# Reading the interface between a minibinder and a DUF1320 protein

The target was a DUF1320 domain-containing protein from Thermodesulfobacteriota, and the sequence used may represent only one domain of it.

Target sequence: MTYCIVNGLSDYVLQAYLDKLEELNPGILQKHVDGVSAEIDDVLRSRYQLPLQSIPETLSRICTVMAAFRAVGSLTSLMQSEGGSSNEWLPLQTMHKQSLKDLADIRDGKIDLGLEELGEVNVEADSTLISSPVRIFDDDTWSKF

The starting design, a helical minibinder of 78 residues: PPSPEEAREIVRFYMELMEAGAREVVGNRASPKKIRLFRNAARFLRSHLRSLGMTEDAERFFRESLELLERLIREANQ

Predicted starting complex, target first:
Amino acid sequence: MTYCIVNGLSDYVLQAYLDKLEELNPGILQKHVDGVSAEIDDVLRSRYQLPLQSIPETLSRICTVMAAFRAVGSLTSLMQSEGGSSNEWLPLQTMHKQSLKDLADIRDGKIDLGLEELGEVNVEADSTLISSPVRIFDDDTWSKF
Amino acid sequence: PPSPEEAREIVRFYMELMEAGAREVVGNRASPKKIRLFRNAARFLRSHLRSLGMTEDAERFFRESLELLERLIREANQ
């Protein structure tokens, strides 16, 4: 599943720079979108049934920021070299770091996407059962095992 | 570190990017968002040039980028 579209990257990077990237490496922008979307699927797989029935705005924003960051990195070697101290003031790098934290928080159940999780009962279908998806998120912590 | 020839090529490439970006900003009525994206790119590329040890080039690049945008905005308002 693809969580964002290439046209959205211009919210974070001037279109002229995206156009230059595509001129130098045709298909690179879609490749970044696809790669980030696959990473988001890997994060979601243990907690949500995939494909999602709808894409929350949070995931669309995360996908767009991460793809834009990778696109800029393709343009300069600084992003590929771990972005020295000079990158700490670039708003896009700051947004990318926050997006990585948000993905970890989604994996760990600290952020509620408002979607039905694996093994969850549909609360709207049973109004006498009050599910607490947020508490399930808090108790279901991922580990690297 | 870059040789003198490599350094000139890096600066030339970055200035070409800034010129294309400045023309996009002006073509979109110099909106605050587009100006912000332009300035962010200029700061980012200046920082990259500094990290390569090209400090004088980095400061000149940054100044010339901002002057270019200002000039194109002024010309568009005429």

The site spanned two stretches of the target, S10 to K20 and V72 to P91, each mixing helix and loop. The binder's first helix set L17 against target Y17, K20 and L75, and E24 against target L14, Q15 and A16. Its second helix placed L37 on target Y12 and L14, and F44 on target V72, T76, N87 and L90.

All structures and outcomes here were computed, and none was measured. Each mutant was built from the running best and compared with it. Substitutions always refer to the binder.

## 1. E24D/H48T

By the model, E24D/H48T was much less likely to bind than the starting design. In the first helix, E24 had rested against target L14 and Q15 and hydrogen-bonded to the backbone of Q15 and A16. Aspartate, one carbon shorter, kept those bonds but leaned on A16 instead. In the second helix, H48 had no consistent partner, and threonine only grazed target Q80 and S86. Aspartate's shorter reach may have mattered, although neither substitution was tested alone.

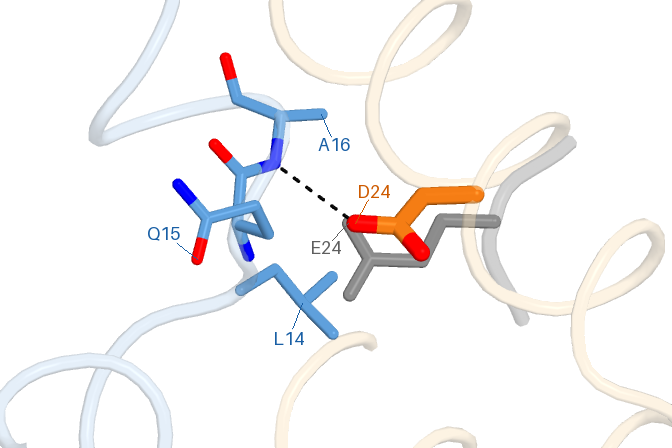
E24D beside target L14, Q15 and A16, with the old side chain in gray, the new one in orange and target residues in blue. These views use one predicted model apiece and draw its polar contacts as dashes; some don't hold up in repeat predictions, and the text doesn't count them.

## 2. F13G/L17F

Predicted binding became less likely with F13G/L17F. Both positions lay in the first helix. Glycine gave up the contact of F13 with target L24, while phenylalanine at 17 kept target Y17 and L75 but lost K20. The binder also shifted on the target. Glycine offers no side chain to bury and tends to loosen helices, which could explain the loss, as could the bulkier ring at 17.

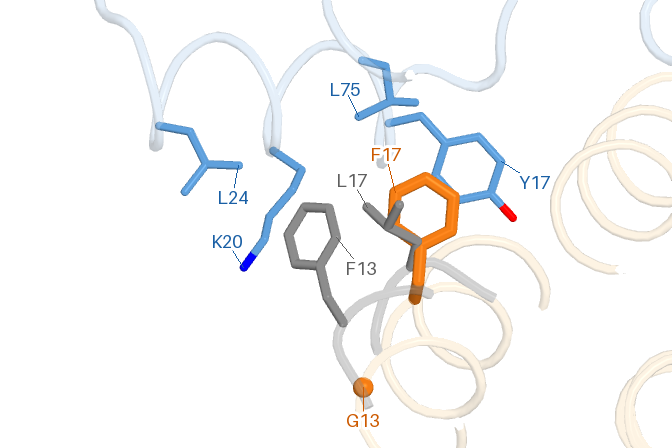
F13G and L17F with target Y17, K20, L24 and L75.

## 3. G21Y/F38M

The model rated G21Y/F38M far less likely to bind and could not place it reliably. In the first helix, G21 had brushed target L14, A16 and Y17, while F38 in the second helix had leaned on L14. A tyrosine ring may have been too large for the space over the glycine, but the exchange of an aromatic ring for flexible methionine could also have contributed.

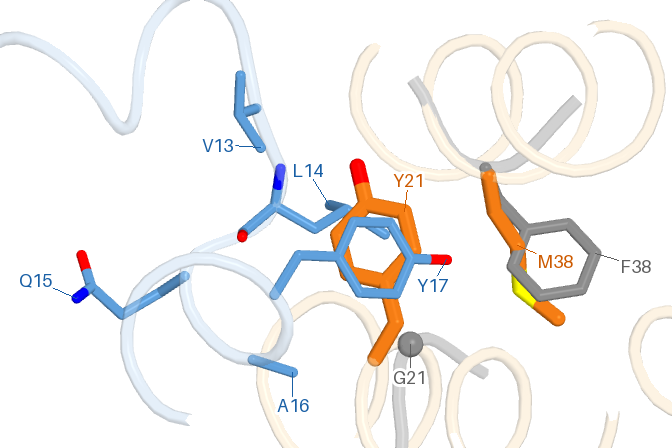
G21Y and F38M, overlaid on the earlier design's pose, near target L14, A16 and Y17.

## 4. M18L/E24A

M18L/E24A was also much less likely to bind, by the model, and yielded no trustworthy complex. Binder M18, in the first helix, had made only glancing contact with target Y17. Alanine at 24 removed the carboxylate that bonded to the backbone of target Q15 and A16, making it the likelier cause.

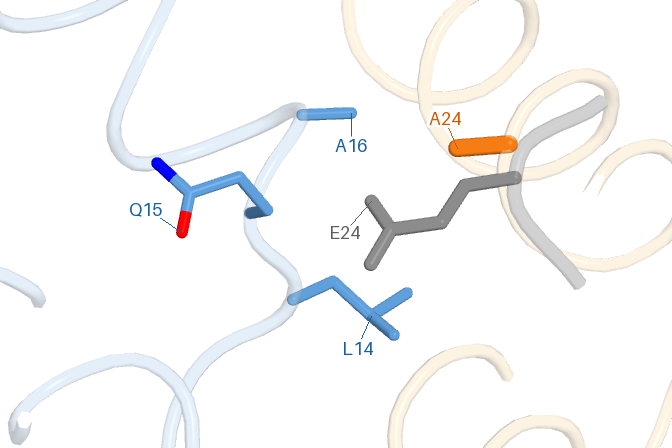
E24A with target L14, Q15 and A16.

## 5. N40V/F44Y

With N40V/F44Y, both in the second helix, the modelled chance of binding fell. Valine touched target P91 as asparagine had. Tyrosine at 44 held on to target V72 and T76 but lost N87 and L90, and binder M18 moved against target Y17. The added hydroxyl may have suited this largely nonpolar patch poorly. Valine, a weak helix former, may have carried its own cost.

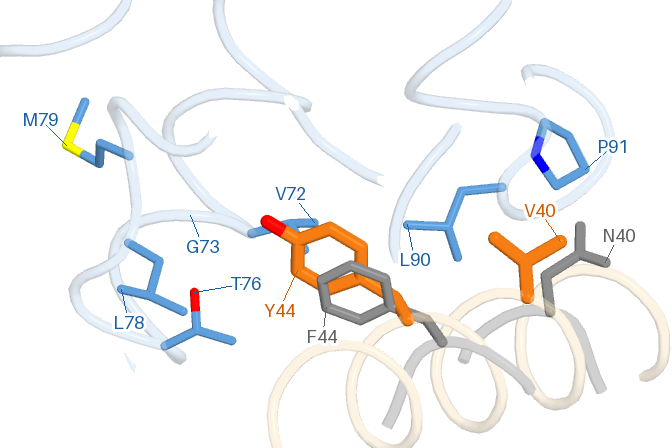
N40V and F44Y among target V72, T76, L90 and P91.

## 6. E24D/F44M

The mutant E24D/F44M was less likely to bind, according to the model. Aspartate again kept the backbone bonds while trading target L14 and Q15 for A16. Methionine at 44 reached target V72 and W89 but left T76, N87 and L90. Like tyrosine, it covered less of the original patch, suggesting that phenylalanine fitted better, though the aspartate clouded the comparison.

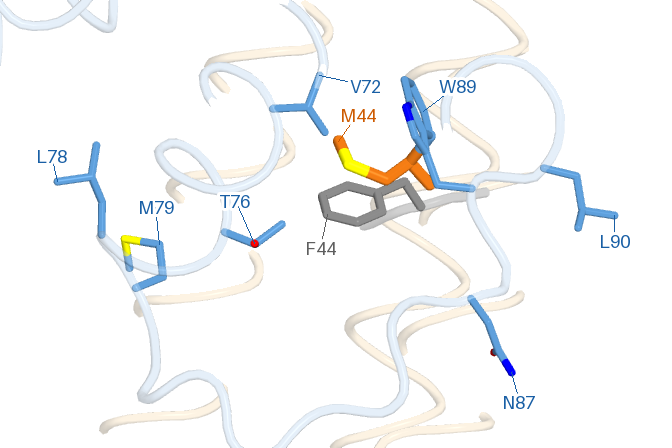
F44M with target V72, T76, N87, W89 and L90.

## 7. G21N/R43A

G21N/R43A was more likely to bind, by the model, and became the running best. Where glycine had only skimmed the surface, N21 lay against target L14 and hydrogen-bonded to the backbone of target Y17. In the second helix, R43 had grazed target P91, whereas alanine sat against E88. Contacts of binder L17 with target L75 and binder K34 with target L14 disappeared. Filling the space at 21 with a compact amide plausibly helped, although alanine may have shared the credit.

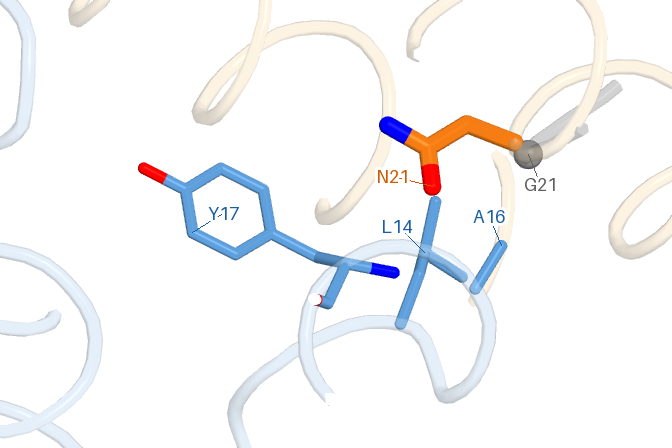
G21N next to target L14, A16 and Y17.

## 8. T55D

T55D left the predicted likelihood of binding about the same and was not kept. Position 55 lay in the third helix, where neither threonine nor aspartate had a lasting contact with the target, so the added charge had no evident partner.

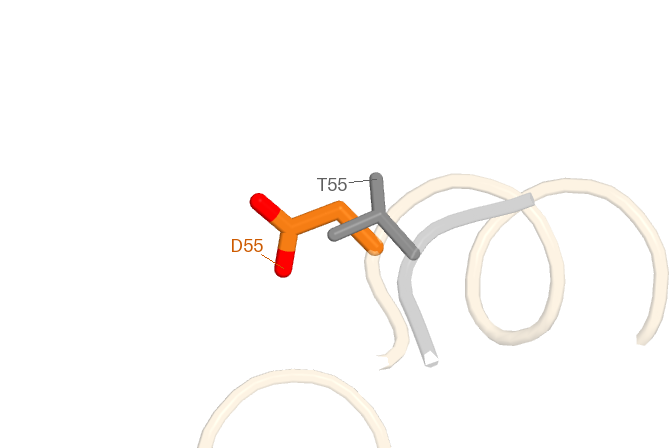
T55D, with no target residue near enough to be drawn.

## 9. L17I/N21L

The model found L17I/N21L about as likely to bind as the running best, which stayed in place. Isoleucine kept target K20 and exchanged Y17 for L75. Leucine at 21 covered target L14, A16 and Y17 but could not form asparagine's hydrogen bond. Binder K34 regained target L14, F38 lost it, and K33 lost its salt bridge to target D11. Gains and losses may have balanced, suggesting that position 21 could accept a medium-sized side chain of either polarity.

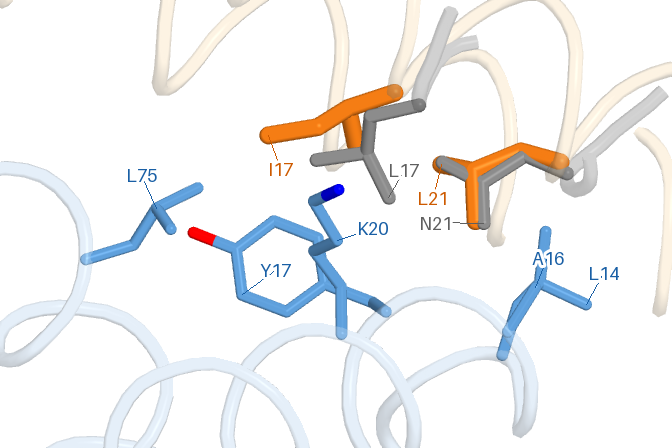
L17I and N21L against target L14, A16, Y17, K20 and L75.

## 10. E24G/A43Q

For E24G/A43Q, the computed likelihood of binding dropped sharply, and no dependable arrangement emerged. Glycine stripped away the side chain that had engaged target L14, Q15 and A16, while glutamine replaced the alanine beside target E88. Since position 43 had earlier held a long arginine in a well-placed complex, the missing glutamate was the stronger suspect.

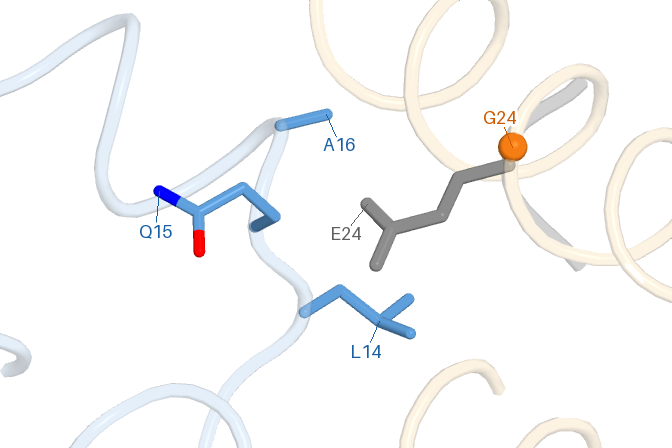
E24G, superimposed on the earlier design's pose, by target L14, Q15 and A16.

## 11. I10L/F13V

I10L/F13V made binding more likely in the model and was carried forward. In the first helix, I10 had lacked a regular partner, and F13 had by now been touching target K20, L24 and L75. Both new side chains settled on target M79. Binder Y14 gained target L75, while the salt bridge from binder K33 to target D11 was lost. Aliphatic side chains suit methionine's flexible, greasy surface, so this small cluster probably outweighed the losses, though the two substitutions were not separated.

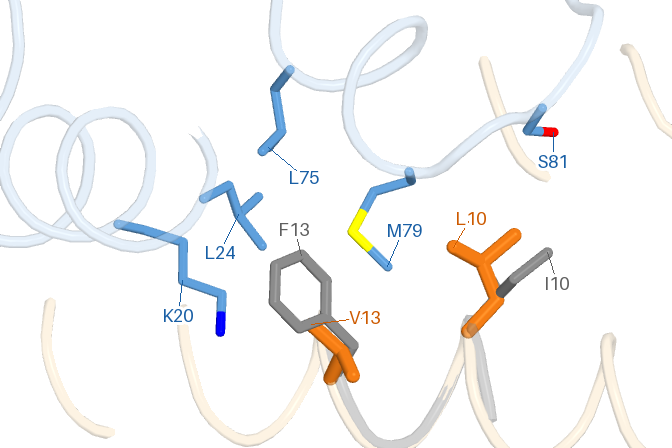
I10L and F13V with target K20, L24, L75 and M79.

## 12. I35V

I35V made no appreciable difference to the modelled chance of binding and was set aside. Neither isoleucine nor the slightly smaller valine at this second-helix position engaged the target consistently, which fitted the neutral result.

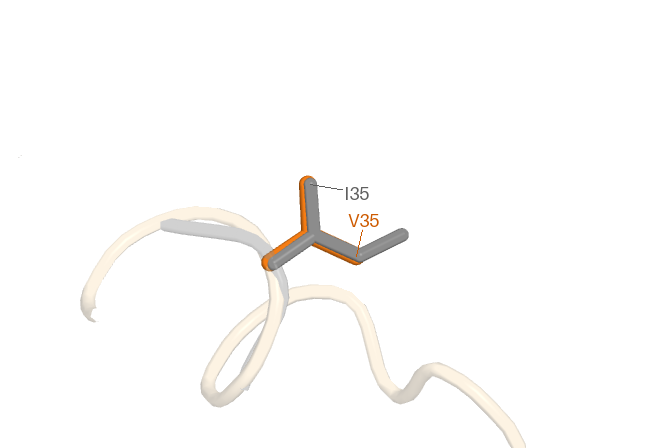
I35V, with no target residue within drawing distance.

## 13. E24I/R46Y

By the model, E24I/R46Y was far less likely to bind, and its position on the target was uncertain. Isoleucine could offer a nonpolar surface to target L14 but no side-chain hydrogen bonds to Q15 and A16. Tyrosine removed the charge with which R46, in the second helix, had formed a salt bridge to target E88. Either polar loss could have been responsible.

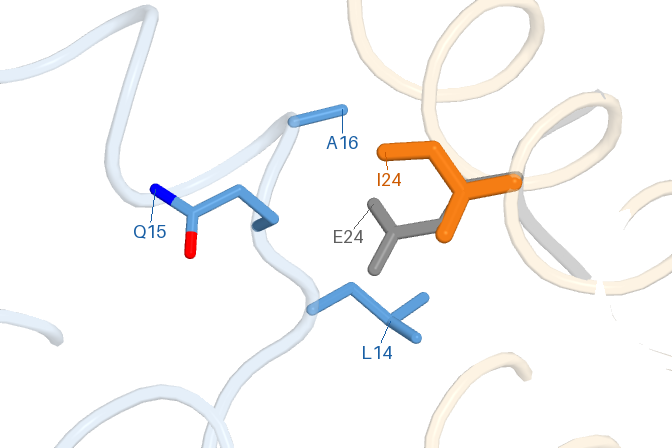
E24I, laid over the earlier design's pose, near target L14, Q15 and A16.

## 14. T55D

T55D, now made in the design carrying I10L/F13V, was predicted to be more likely to bind and became the running best. Position 55 still made no regular contact. Elsewhere, binder R36 reached target P91, L37 reached target V13, and N40 moved from target P91 to E88. Binder Y14 lost target L75, and F38 lost target L14. These contacts did not explain the gain, and the earlier neutral result cautioned against treating it as general.

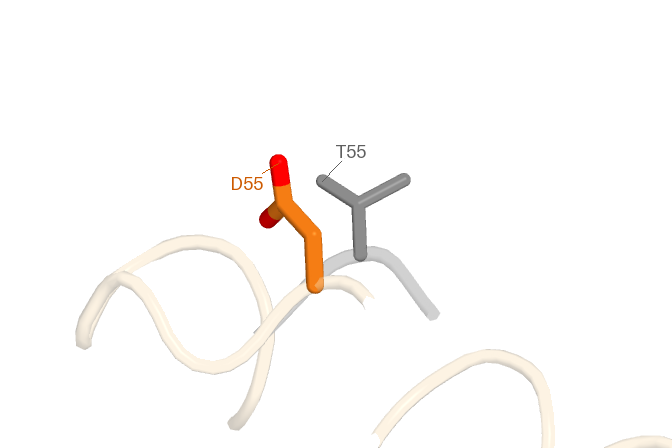
T55D, with no target residue close enough to appear.

## 15. E24W/S51Q

Binding was much less likely for E24W/S51Q, by the model, which found no convincing placement. Tryptophan put a bulky, uncharged ring where glutamate had bonded to the backbone of target Q15 and A16. In the second helix, S51 had only brushed target G84. Position 24 again seemed the probable cause, although crowding by the longer glutamine could not be excluded.

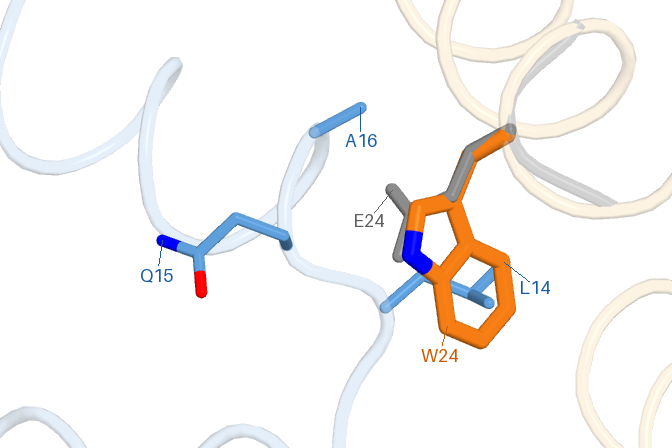
E24W, set on the earlier design's pose, alongside target L14, Q15 and A16.

## 16. L10F/A20V

L10F/A20V cut the predicted chance of binding steeply. Phenylalanine still touched target M79, and valine, also in the first helix, pressed on target A16, which alanine had only grazed. Binder K33, F38 and F44 gained target contacts, while K34, R36 and N40 lost some. The larger side chains may have nudged the helix out of its preferred fit, but the contacts gave no clear explanation.

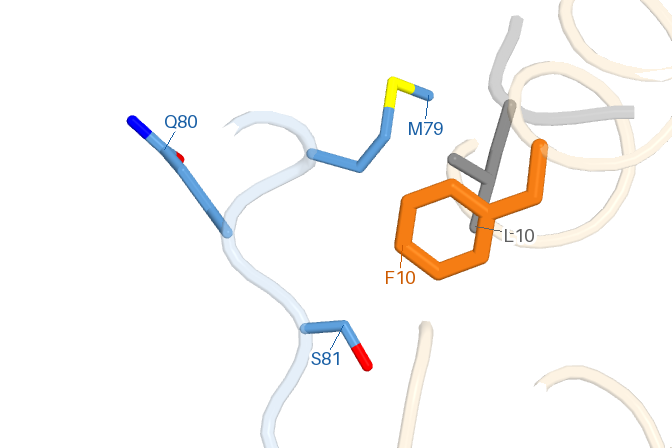
L10F near target M79, Q80 and S81.

## 17. L45E

The single substitution L45E left the binder far less likely to bind, by the model. In the second helix, L45 had only lightly touched target L75. Glutamate met target Y17 and hydrogen-bonded to it, but the binder shifted, and its L10 lost target M79, K34 lost target L14 and R36 lost target P91. Even a restored salt bridge between binder K33 and target D11 did not compensate. Burying a charge in nonpolar surroundings probably cost more than the new bonds returned.

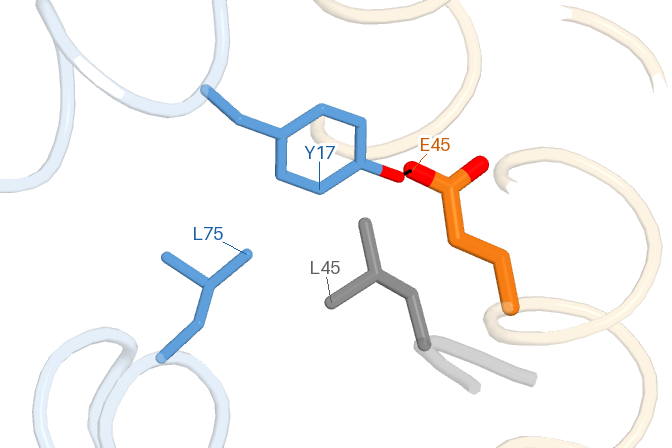
L45E with target Y17 and L75.

## 18. L17Q/L52M

The model judged L17Q/L52M much less likely to bind and gave it no reliable binding arrangement. Binder L17 had lain against target Y17 and K20, and L52, in the second helix, against target Q80. Methionine was the more conservative exchange. Glutamine brought a polar amide against an aromatic ring and lysine's hydrocarbon stem, which may have been worse tolerated than the nonpolar residues tried there.

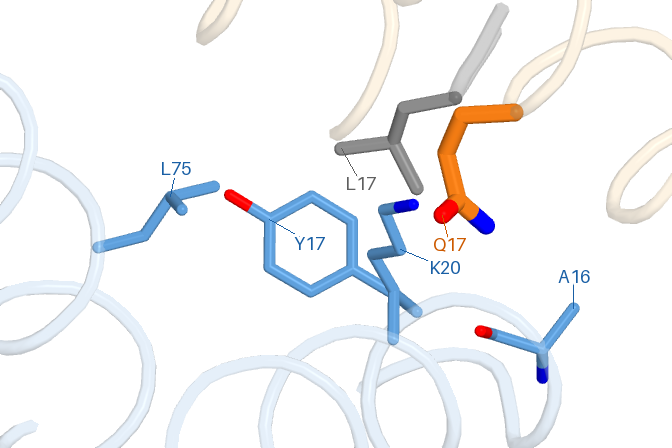
L17Q beside target A16, Y17, K20 and L75.

## 19. E24H

E24H alone made predicted binding far less likely, with no credible placement on the target. Histidine can form hydrogen bonds, but it lacks glutamate's negative charge and flexible reach, which probably suited the backbone amides of target Q15 and A16. This mutant isolated position 24 and supported the suspicion raised by the paired substitutions.

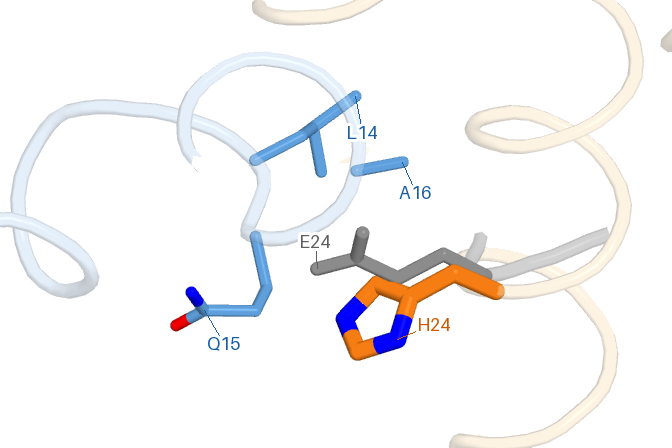
E24H, mapped onto the earlier design's pose, with target L14, Q15 and A16.

## The final design and what the predictions favored

The best design overall came from mutant 14 and carried I10L/F13V/G21N/R43A/T55D. By the model, it was far more likely to bind than the starting design, and its interface was predicted with confidence.

Final sequence: PPSPEEARELVRVYMELMEANAREVVGNRASPKKIRLFRNAAAFLRSHLRSLGMDEDAERFFRESLELLERLIREANQ

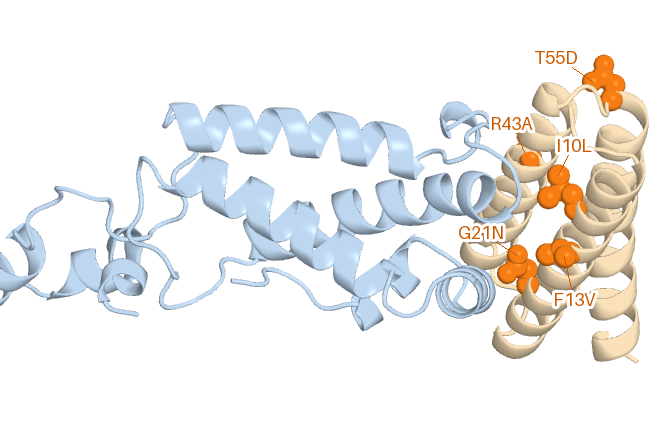
The whole final complex, with the target in pale blue, the binder in pale orange and side chains that differ from the start as orange spheres.

The predictions most clearly favored glutamate at binder position 24, bonded to the backbone of target Q15 and A16 and resting on L14. Every mutant that replaced it fared worse, and only those with aspartate retained a reliable placement. Nearby, they favored a medium-sized residue at 21, with asparagine reaching the backbone of target Y17, and an aliphatic residue at 17. Leucine at 10 and valine at 13, introduced together, joined binder Y14 around target M79.

On the second helix, the predictions favored keeping phenylalanine at 44, which finally lay against target G73, T76, G84, S85 and W89, and leucine at 45. Binder L37 covered target Y12, V13 and L14, while K33, N40, S47 and H48 bonded to the target backbone, although none of these was tested alone. A43 and D55 were retained without a clear reason for their benefit.

The changes to avoid, by these predictions, were above all replacing E24 or putting a negative charge at 45. Paired substitutions gave more tentative warnings against a polar residue at 17, glycine at 13, and larger side chains at 10 and 20 or aromatic rings at 17 and 21.